# Editing a minibinder against a HIT domain-containing protein

A loop proline, flanked by isoleucines and charged side chains, marked the site on this HIT domain-containing protein. The binder was a 66-residue miniprotein with two helices. All structures and binding effects described here came from prediction rather than measurement.

Target sequence: MTVFEKIIKGEIPCNKVLENEDFLAFHDIAPKAPIHVLVIPKKFAKDFQQVSPQEMVGMTNFIQECAKTLGLDKNGYRIISNVGIDGGQEIPYLHFHLLGGAKLRWDNLAQNISEQQRLEEAKKGM

Starting binder: SSDDDKYTKKYILEMMRPNIKNMIKLAKAAKKGSSGMSAASIAYSLKNLRKQMAMLLKELKKLMSQ

In silico complex, binder last:
Amino acid sequence: MTVFEKIIKGEIPCNKVLENEDFLAFHDIAPKAPIHVLVIPKKFAKDFQQVSPQEMVGMTNFIQECAKTLGLDKNGYRIISNVGIDGGQEIPYLHFHLLGGAKLRWDNLAQNISEQQRLEEAKKGM
Amino acid sequence: SSDDDKYTKKYILEMMRPNIKNMIKLAKAAKKGSSGMSAASIAYSLKNLRKQMAMLLKELKKLMSQ
């Protein structure tokens, strides 16, 4: 049983942002940005690969409402959902990171980008 | 699984720290008779924080007994 399932069951508290019948949003305990919110479905799905399109209709509306509630809708935000080991998924329960409140950087995300690949990409940008 | 328990334990510990800090702050406000909060408001807040702490300790005890 994941920590998210315990939070949904009310066994562990959270710093709630928004909740409806199907979704819950709460502040990440170790934020990576001035605003870092986790958005989860109450109906289990392991990851974004397994979630139904029907569920994502409600999730889309809920994330947009969270962003507006948090004051992120004007200046922008980033949404991340990690899938599998290469995506860096640590908790096997579908969650979206909603990040904002500052300018977000776009650094190298892959550990094994070769020197040659970086040089070839730089040449193309000229 | 042990990875689930590891993340759950970390979450519990990170929630307990600010909870304790807030309980101390409210206890001091009750002693001083703080002008910003009623005694009933302080008591209600302390009751809620104690309930949350009991939930966190219960879950932590389960994880440590395995």

Each design was made from, and compared with, the parent sequence, meaning the best binder up to that point. Edits always refer to the binder.

## p.Met15Tyr+p.Met64Leu

Met15, in helix 1, lay against target Pro13 and Ile29, while Met64, in helix 2, had no lasting target contact. The pair was predicted to improve binding and was carried forward. Tyr15 kept both partners and added target Cys14. Aromatic rings stack well on proline, which may explain the gain, although Leu64 could have contributed.

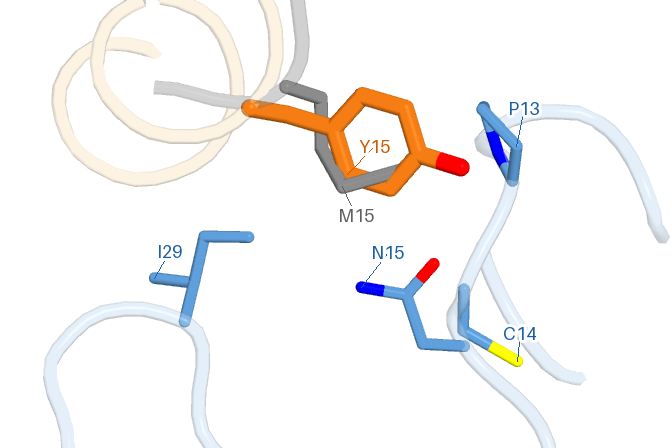
The p.Met15Tyr edit beside target Pro13, Cys14 and Ile29, with the old side chain gray, the new one orange and target residues blue. Each close-up shows one of several predicted models, with close polar atoms joined by dashes; only those that persist from model to model count as bonds in the text.

## p.Glu14Leu+p.Glu59Asp

Glu14, in helix 1, rested on target Ile29. Glu59, in helix 2, formed a salt bridge with target Lys6, touched Ile12 and sat near the like-charged Glu11. With these edits applied, predicted binding was much reduced. The binder could not be placed reliably. Aspartate keeps the charge but is shorter, so the bridge may have been out of reach, though Leu14 was equally suspect.

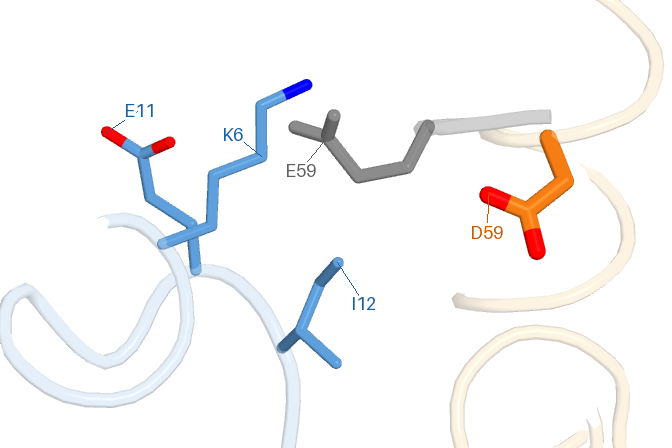
The p.Glu59Asp edit, overlaid on the parent pose, near target Lys6, Glu11 and Ile12.

## p.Ser2Asp+p.Lys10Ala+p.Ser38Thr

Ser2 and Lys10, in helix 1, and Ser38, in the loop, had no stable target partners. In the model, these edits rendered the binder far less sticky. No trustworthy complex emerged, and the contacts offered no explanation.

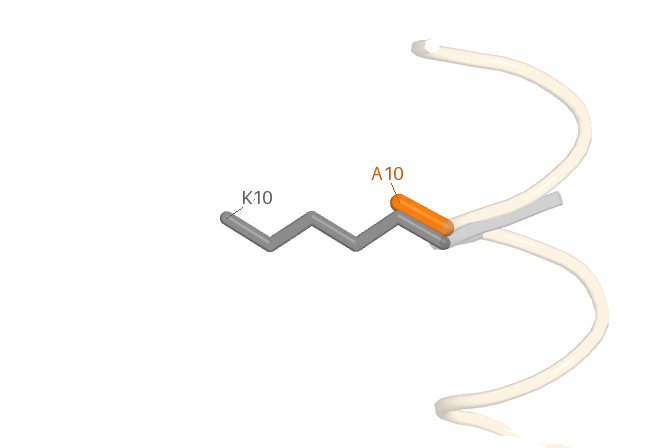
The p.Lys10Ala edit, overlaid on the parent pose, with no target residue close enough to draw.

## p.Thr8Ala+p.Pro18Val

In helix 1, Thr8 touched target Val3, and Pro18 had no regular partner. This variant was predicted to bind far better and became the parent sequence. Ala8 met target Lys6, Val18 grazed Ile29, and binder Gln52 gained a hydrogen bond to Asn15. Binder Tyr7 lost target Ile91, Tyr15 lost Cys14, and Tyr11 lost its hydrogen bond to the Pro13 backbone. Alanine favors helices and proline disrupts them, so a better-formed helix may have outweighed those losses.

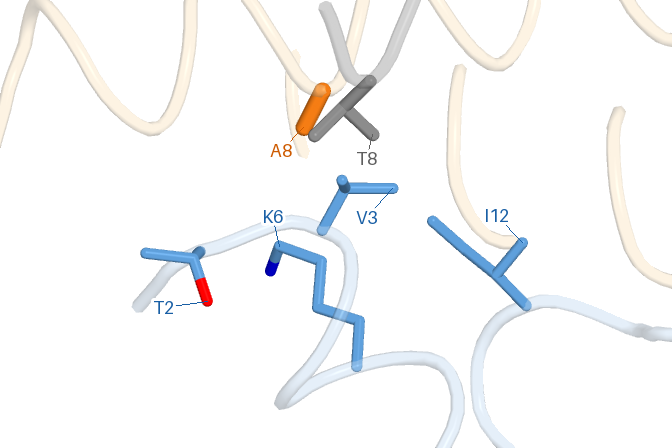
The p.Thr8Ala edit near target Val3, Lys6 and Ile12.

## p.Ile12Tyr+p.Glu14Leu+p.Lys62Val

Binder Ile12, in helix 1, met the target's own Ile12, Glu14 touched Ile29, and Lys62, in helix 2, brushed Glu11. The variant's computed affinity sank far below that of the parent sequence. Tyr12 kept the old contact and hydrogen-bonded to target Lys6, Leu14 stayed on Ile29, and Val62 had no partner. Binder Tyr15 and Met55 gained contacts, but Asp4 lost target Met1 and Ala8 lost Lys6. The bulkier ring may have displaced the start of helix 1.

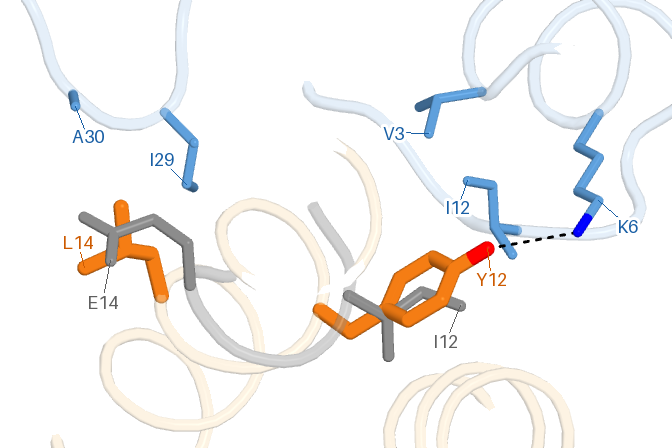
The p.Ile12Tyr+p.Glu14Leu edits near target Lys6, Ile12 and Ile29.

## p.Tyr11His+p.Glu14Ile

Tyr11, in helix 1, nestled among target Val3, Ile7, Ile12 and Ile29, the last shared with binder Glu14. These edits were expected to impair binding severely. The binder's placement became uncertain. Histidine, smaller and more polar than tyrosine, may have covered this greasy patch poorly, but its effect was not separable from that of Ile14.

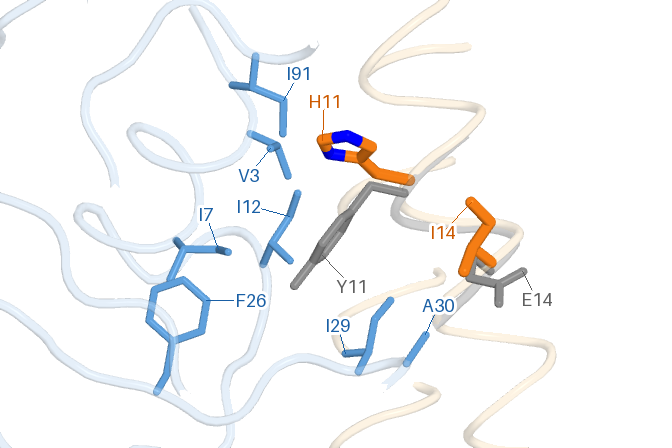
The p.Tyr11His+p.Glu14Ile edits, overlaid on the parent pose, near target Val3, Ile7, Ile12 and Ile29.

## p.Ala30Leu

Binder Ala30, in helix 1, lay outside the interface. With leucine there, modelled binding was enhanced, and the edit was kept. Leu30 also stayed off the target, yet binder Tyr7 picked up target Val3 and Ile91. The benefit seemed indirect, perhaps through firmer packing within the binder.

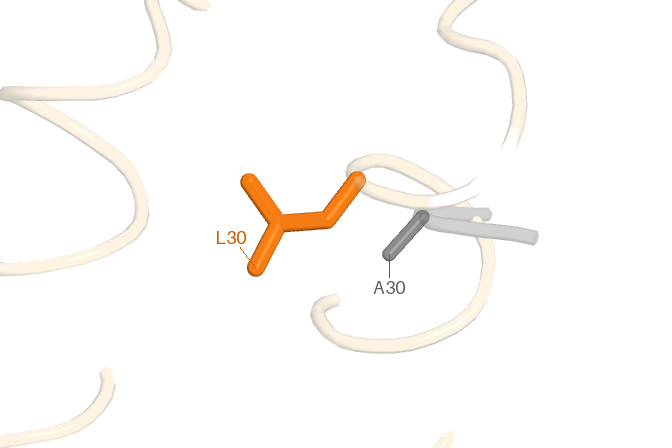
The p.Ala30Leu edit, with no target residue close enough to draw.

## p.Gln52Phe+p.Glu59Phe

In helix 2, Gln52 touched target Pro13 and hydrogen-bonded to Asn15, while Glu59 bridged to Lys6. The phenylalanines made the modelled binder much less sticky. No dependable binding position was found. Phenylalanine can supply neither polar interaction, so either loss could have mattered.

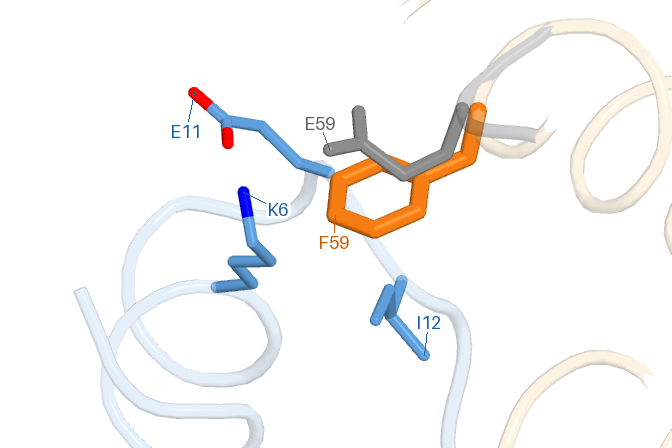
The p.Glu59Phe edit, overlaid on the parent pose, near target Lys6, Glu11 and Ile12.

## p.Tyr7Gln+p.Ile20Thr+p.Ser35Gly

Tyr7, in helix 1, leaned on target Val3 and Ile91. Ile20, in the same helix, and Ser35, in the loop, had no lasting target contact. This variant was expected to bind worse. Gln7 only skimmed Ile91, and the others remained off the target. Lost ring contact was one possible cost, but Thr20 and Gly35 could also have loosened the fold.

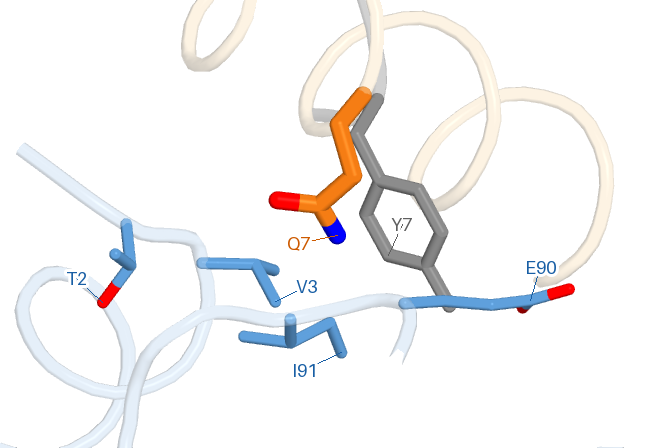
The p.Tyr7Gln edit near target Val3, Glu90 and Ile91.

## p.Lys6Arg+p.Tyr7Gln+p.Ser45Lys

Tyr7, still against target Val3 and Ile91, was edited alongside binder Lys6 (helix 1) and Ser45 (helix 2), neither a steady part of the interface. Predicted affinity rose above that of the parent sequence, and all three edits were retained. Gln7 hydrogen-bonded to the backbone of target Glu90, while Arg6 and Lys45 found no partners. That bond may have helped, but the same glutamine had just appeared in a poorer design, so the accompanying edits evidently mattered.

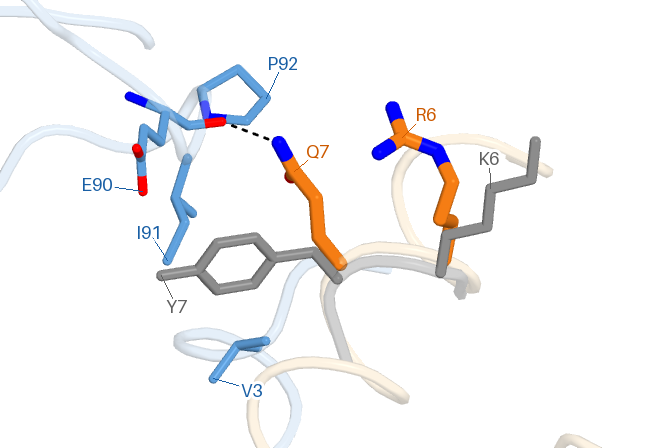
The p.Lys6Arg+p.Tyr7Gln edits near target Val3, Glu90, Ile91 and Pro92.

## p.Ala8Arg+p.Tyr11Asn+p.Glu59Lys

Ala8 and Glu59 both met target Lys6, and Tyr11 covered the hydrophobic patch. The combination was predicted to weaken binding greatly. It yielded no credible complex. Arg8 and Lys59 would bring positive charge toward the target's lysine, and Asn11 would leave nonpolar surface uncovered, all plausible penalties.

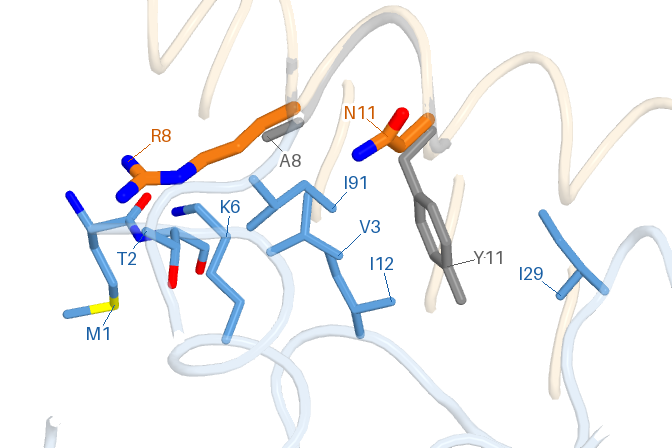
The p.Ala8Arg+p.Tyr11Asn edits, overlaid on the parent pose, near target Val3, Lys6, Ile12 and Ile29.

## p.Ile24Lys

Ile24, in helix 1, had no persistent target contact. With lysine in its place, computed binding was maintained, and the parent sequence stayed. Lys24 found no partner either, suggesting a position that tolerated charge.

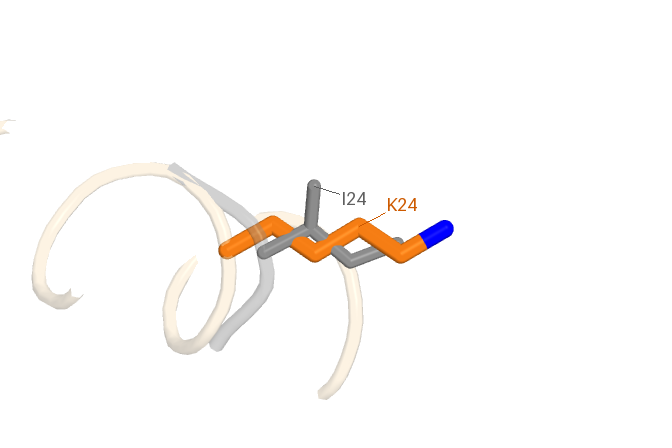
The p.Ile24Lys edit, with no target residue close enough to draw.

## p.Met55Tyr+p.Glu59Lys

Met55, in helix 2, rested on target Pro13, a turn from Glu59 and its bridge to Lys6. These edits left the binder far less sticky in the prediction. Tyr55 kept Pro13 and hydrogen-bonded to the target's Gly10 backbone, and Lys59 touched Glu11. Binder Tyr15 gained a hydrogen bond to target Asn15, but Gln7 and Gln52 lost theirs. The new contacts apparently could not offset these losses and the broken salt bridge.

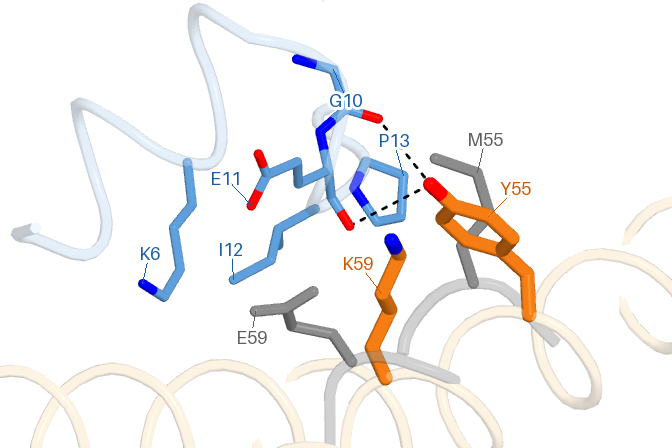
The p.Met55Tyr+p.Glu59Lys edits near target Lys6, Gly10, Glu11 and Pro13.

## p.Ala8Trp+p.Glu14Ala+p.Tyr15Ile

Ala8 touched target Lys6, Glu14 touched Ile29, and Tyr15 spanned Pro13 and Ile29. This variant was predicted to bind much worse. Its position on the target was unresolved. Tryptophan may have been too large for alanine's space, while the other edits removed surface facing Ile29.

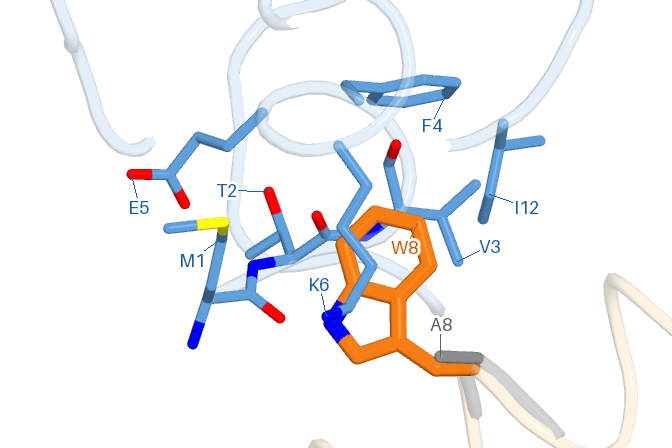
The p.Ala8Trp edit, overlaid on the parent pose, near target Thr2, Val3 and Lys6.

## p.Asp4Leu+p.Glu14Phe+p.Lys62Tyr

Asp4, in helix 1, touched target Met1 and Thr2 and hydrogen-bonded to the Met1 backbone. Glu14 lay on Ile29, and Lys62 sat near the like-charged target Lys6. Modelled affinity fell far below that of the parent sequence. No reliable arrangement emerged. Leucine's side chain cannot hydrogen-bond, and any relief of repulsion at position 62 was seemingly insufficient.

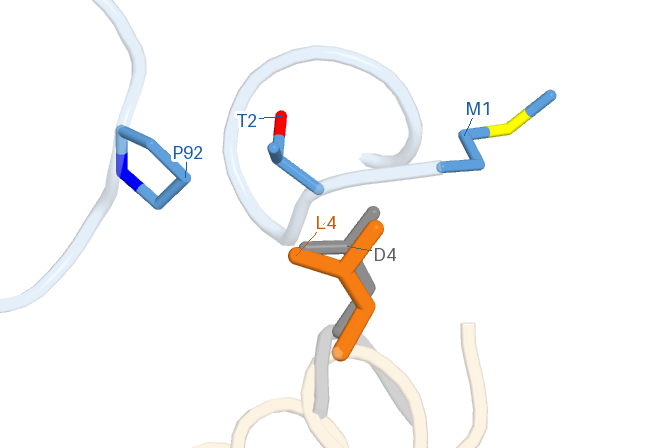
The p.Asp4Leu edit, overlaid on the parent pose, near target Met1, Thr2 and Pro92.

## p.Asp4Pro+p.Gln7Glu+p.Val18Ile

Asp4 and Gln7 hydrogen-bonded to the backbones of target Met1 and Glu90, respectively, and Val18 brushed Ile29. These edits were predicted to impair binding. Pro4 merely grazed Met1, Glu7 touched target Val3, and Ile18 reached target Ile29 and Ala30. Both hydrogen bonds vanished, which likely cost more than the added packing repaid.

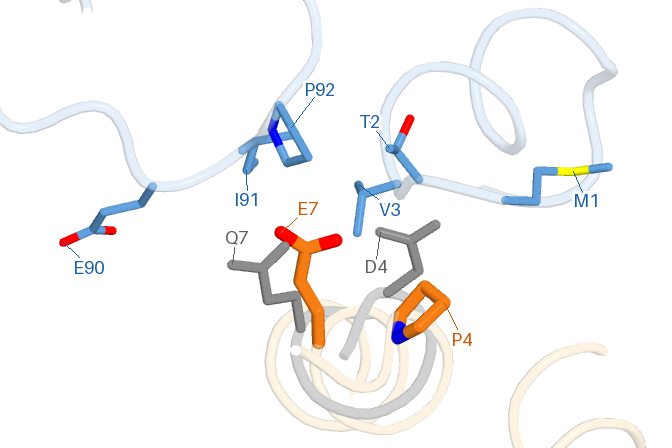
The p.Asp4Pro+p.Gln7Glu edits near target Met1, Val3 and Glu90.

## p.Lys32Thr+p.Ser65Ala

Neither Lys32, in helix 1, nor Ser65, in helix 2, engaged the target steadily. With both edits applied, expected binding was about the same, so the parent sequence stood. The new residues also stayed clear, consistent with positions of little consequence to the interface.

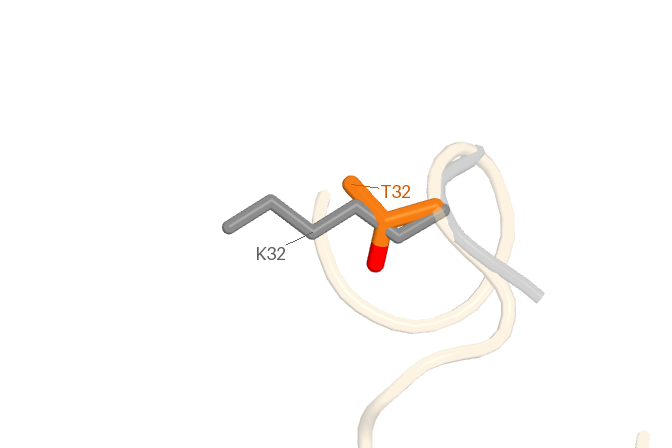
The p.Lys32Thr edit, with no target residue close enough to draw.

## p.Asp4Ser+p.Tyr11Ile+p.Glu14Leu

Asp4 held target Met1 and Thr2, Tyr11 covered the hydrophobic patch, and Glu14 adjoined Ile29. In the model, these edits made the binder far less sticky. It could not be positioned with confidence. Like histidine and asparagine, isoleucine may have lacked tyrosine's reach, though the other edits confounded that reading.

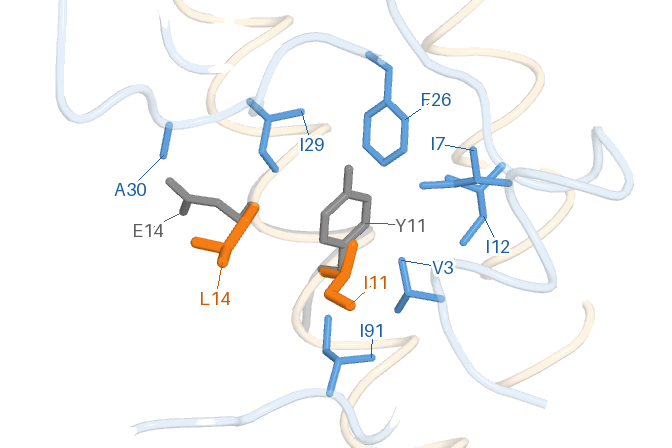
The p.Tyr11Ile+p.Glu14Leu edits, overlaid on the parent pose, near target Val3, Ile7, Ile12 and Ile29.

## The final sequence

The best design carried p.Lys6Arg+p.Tyr7Gln+p.Thr8Ala+p.Met15Tyr+p.Pro18Val+p.Ala30Leu+p.Ser45Lys+p.Met64Leu. It was predicted to bind far better than the starting binder, with a confidently modelled interface.

Final binder: SSDDDRQAKKYILEYMRVNIKNMIKLAKALKKGSSGMSAASIAYKLKNLRKQMAMLLKELKKLLSQ

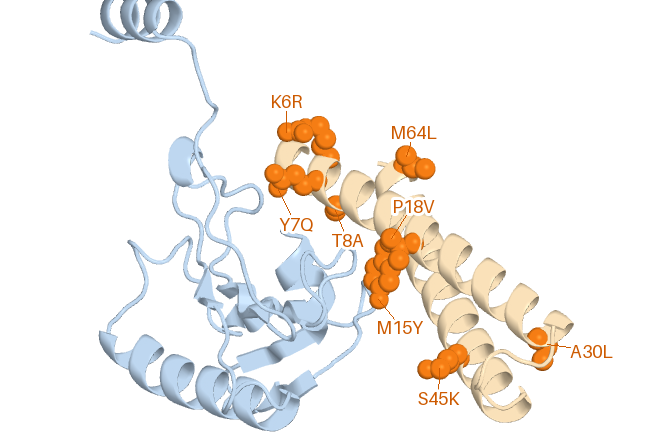
The whole final complex, with the target pale blue, the binder pale orange and side chains that differ from the start as orange spheres.

## What this target wanted

The predictions favored a hydrophobic center. Binder Tyr11 laid a large ring over target Val3, Ile7, Ile12 and Ile29, with the aliphatic binder Ile12 alongside, while Tyr15, Gln52, Met55 and Leu56 enclosed target Pro13. Around it they favored polar anchors: Asp4 to the target's Met1 backbone, Gln52 to Asn15, Glu59 to Lys6 and, depending on context, Gln7 to the Glu90 backbone. A small residue at binder position 8, no proline at 18 and leucine at 30 completed the preferred pattern.

The changes to avoid were bulk at binder positions 8 and 12, positive charge facing target Lys6, and replacement of Asp4, Tyr11, Glu14 or Glu59. Every design that replaced one of those residues was predicted to bind worse, although none was edited alone, so their individual importance remained an inference.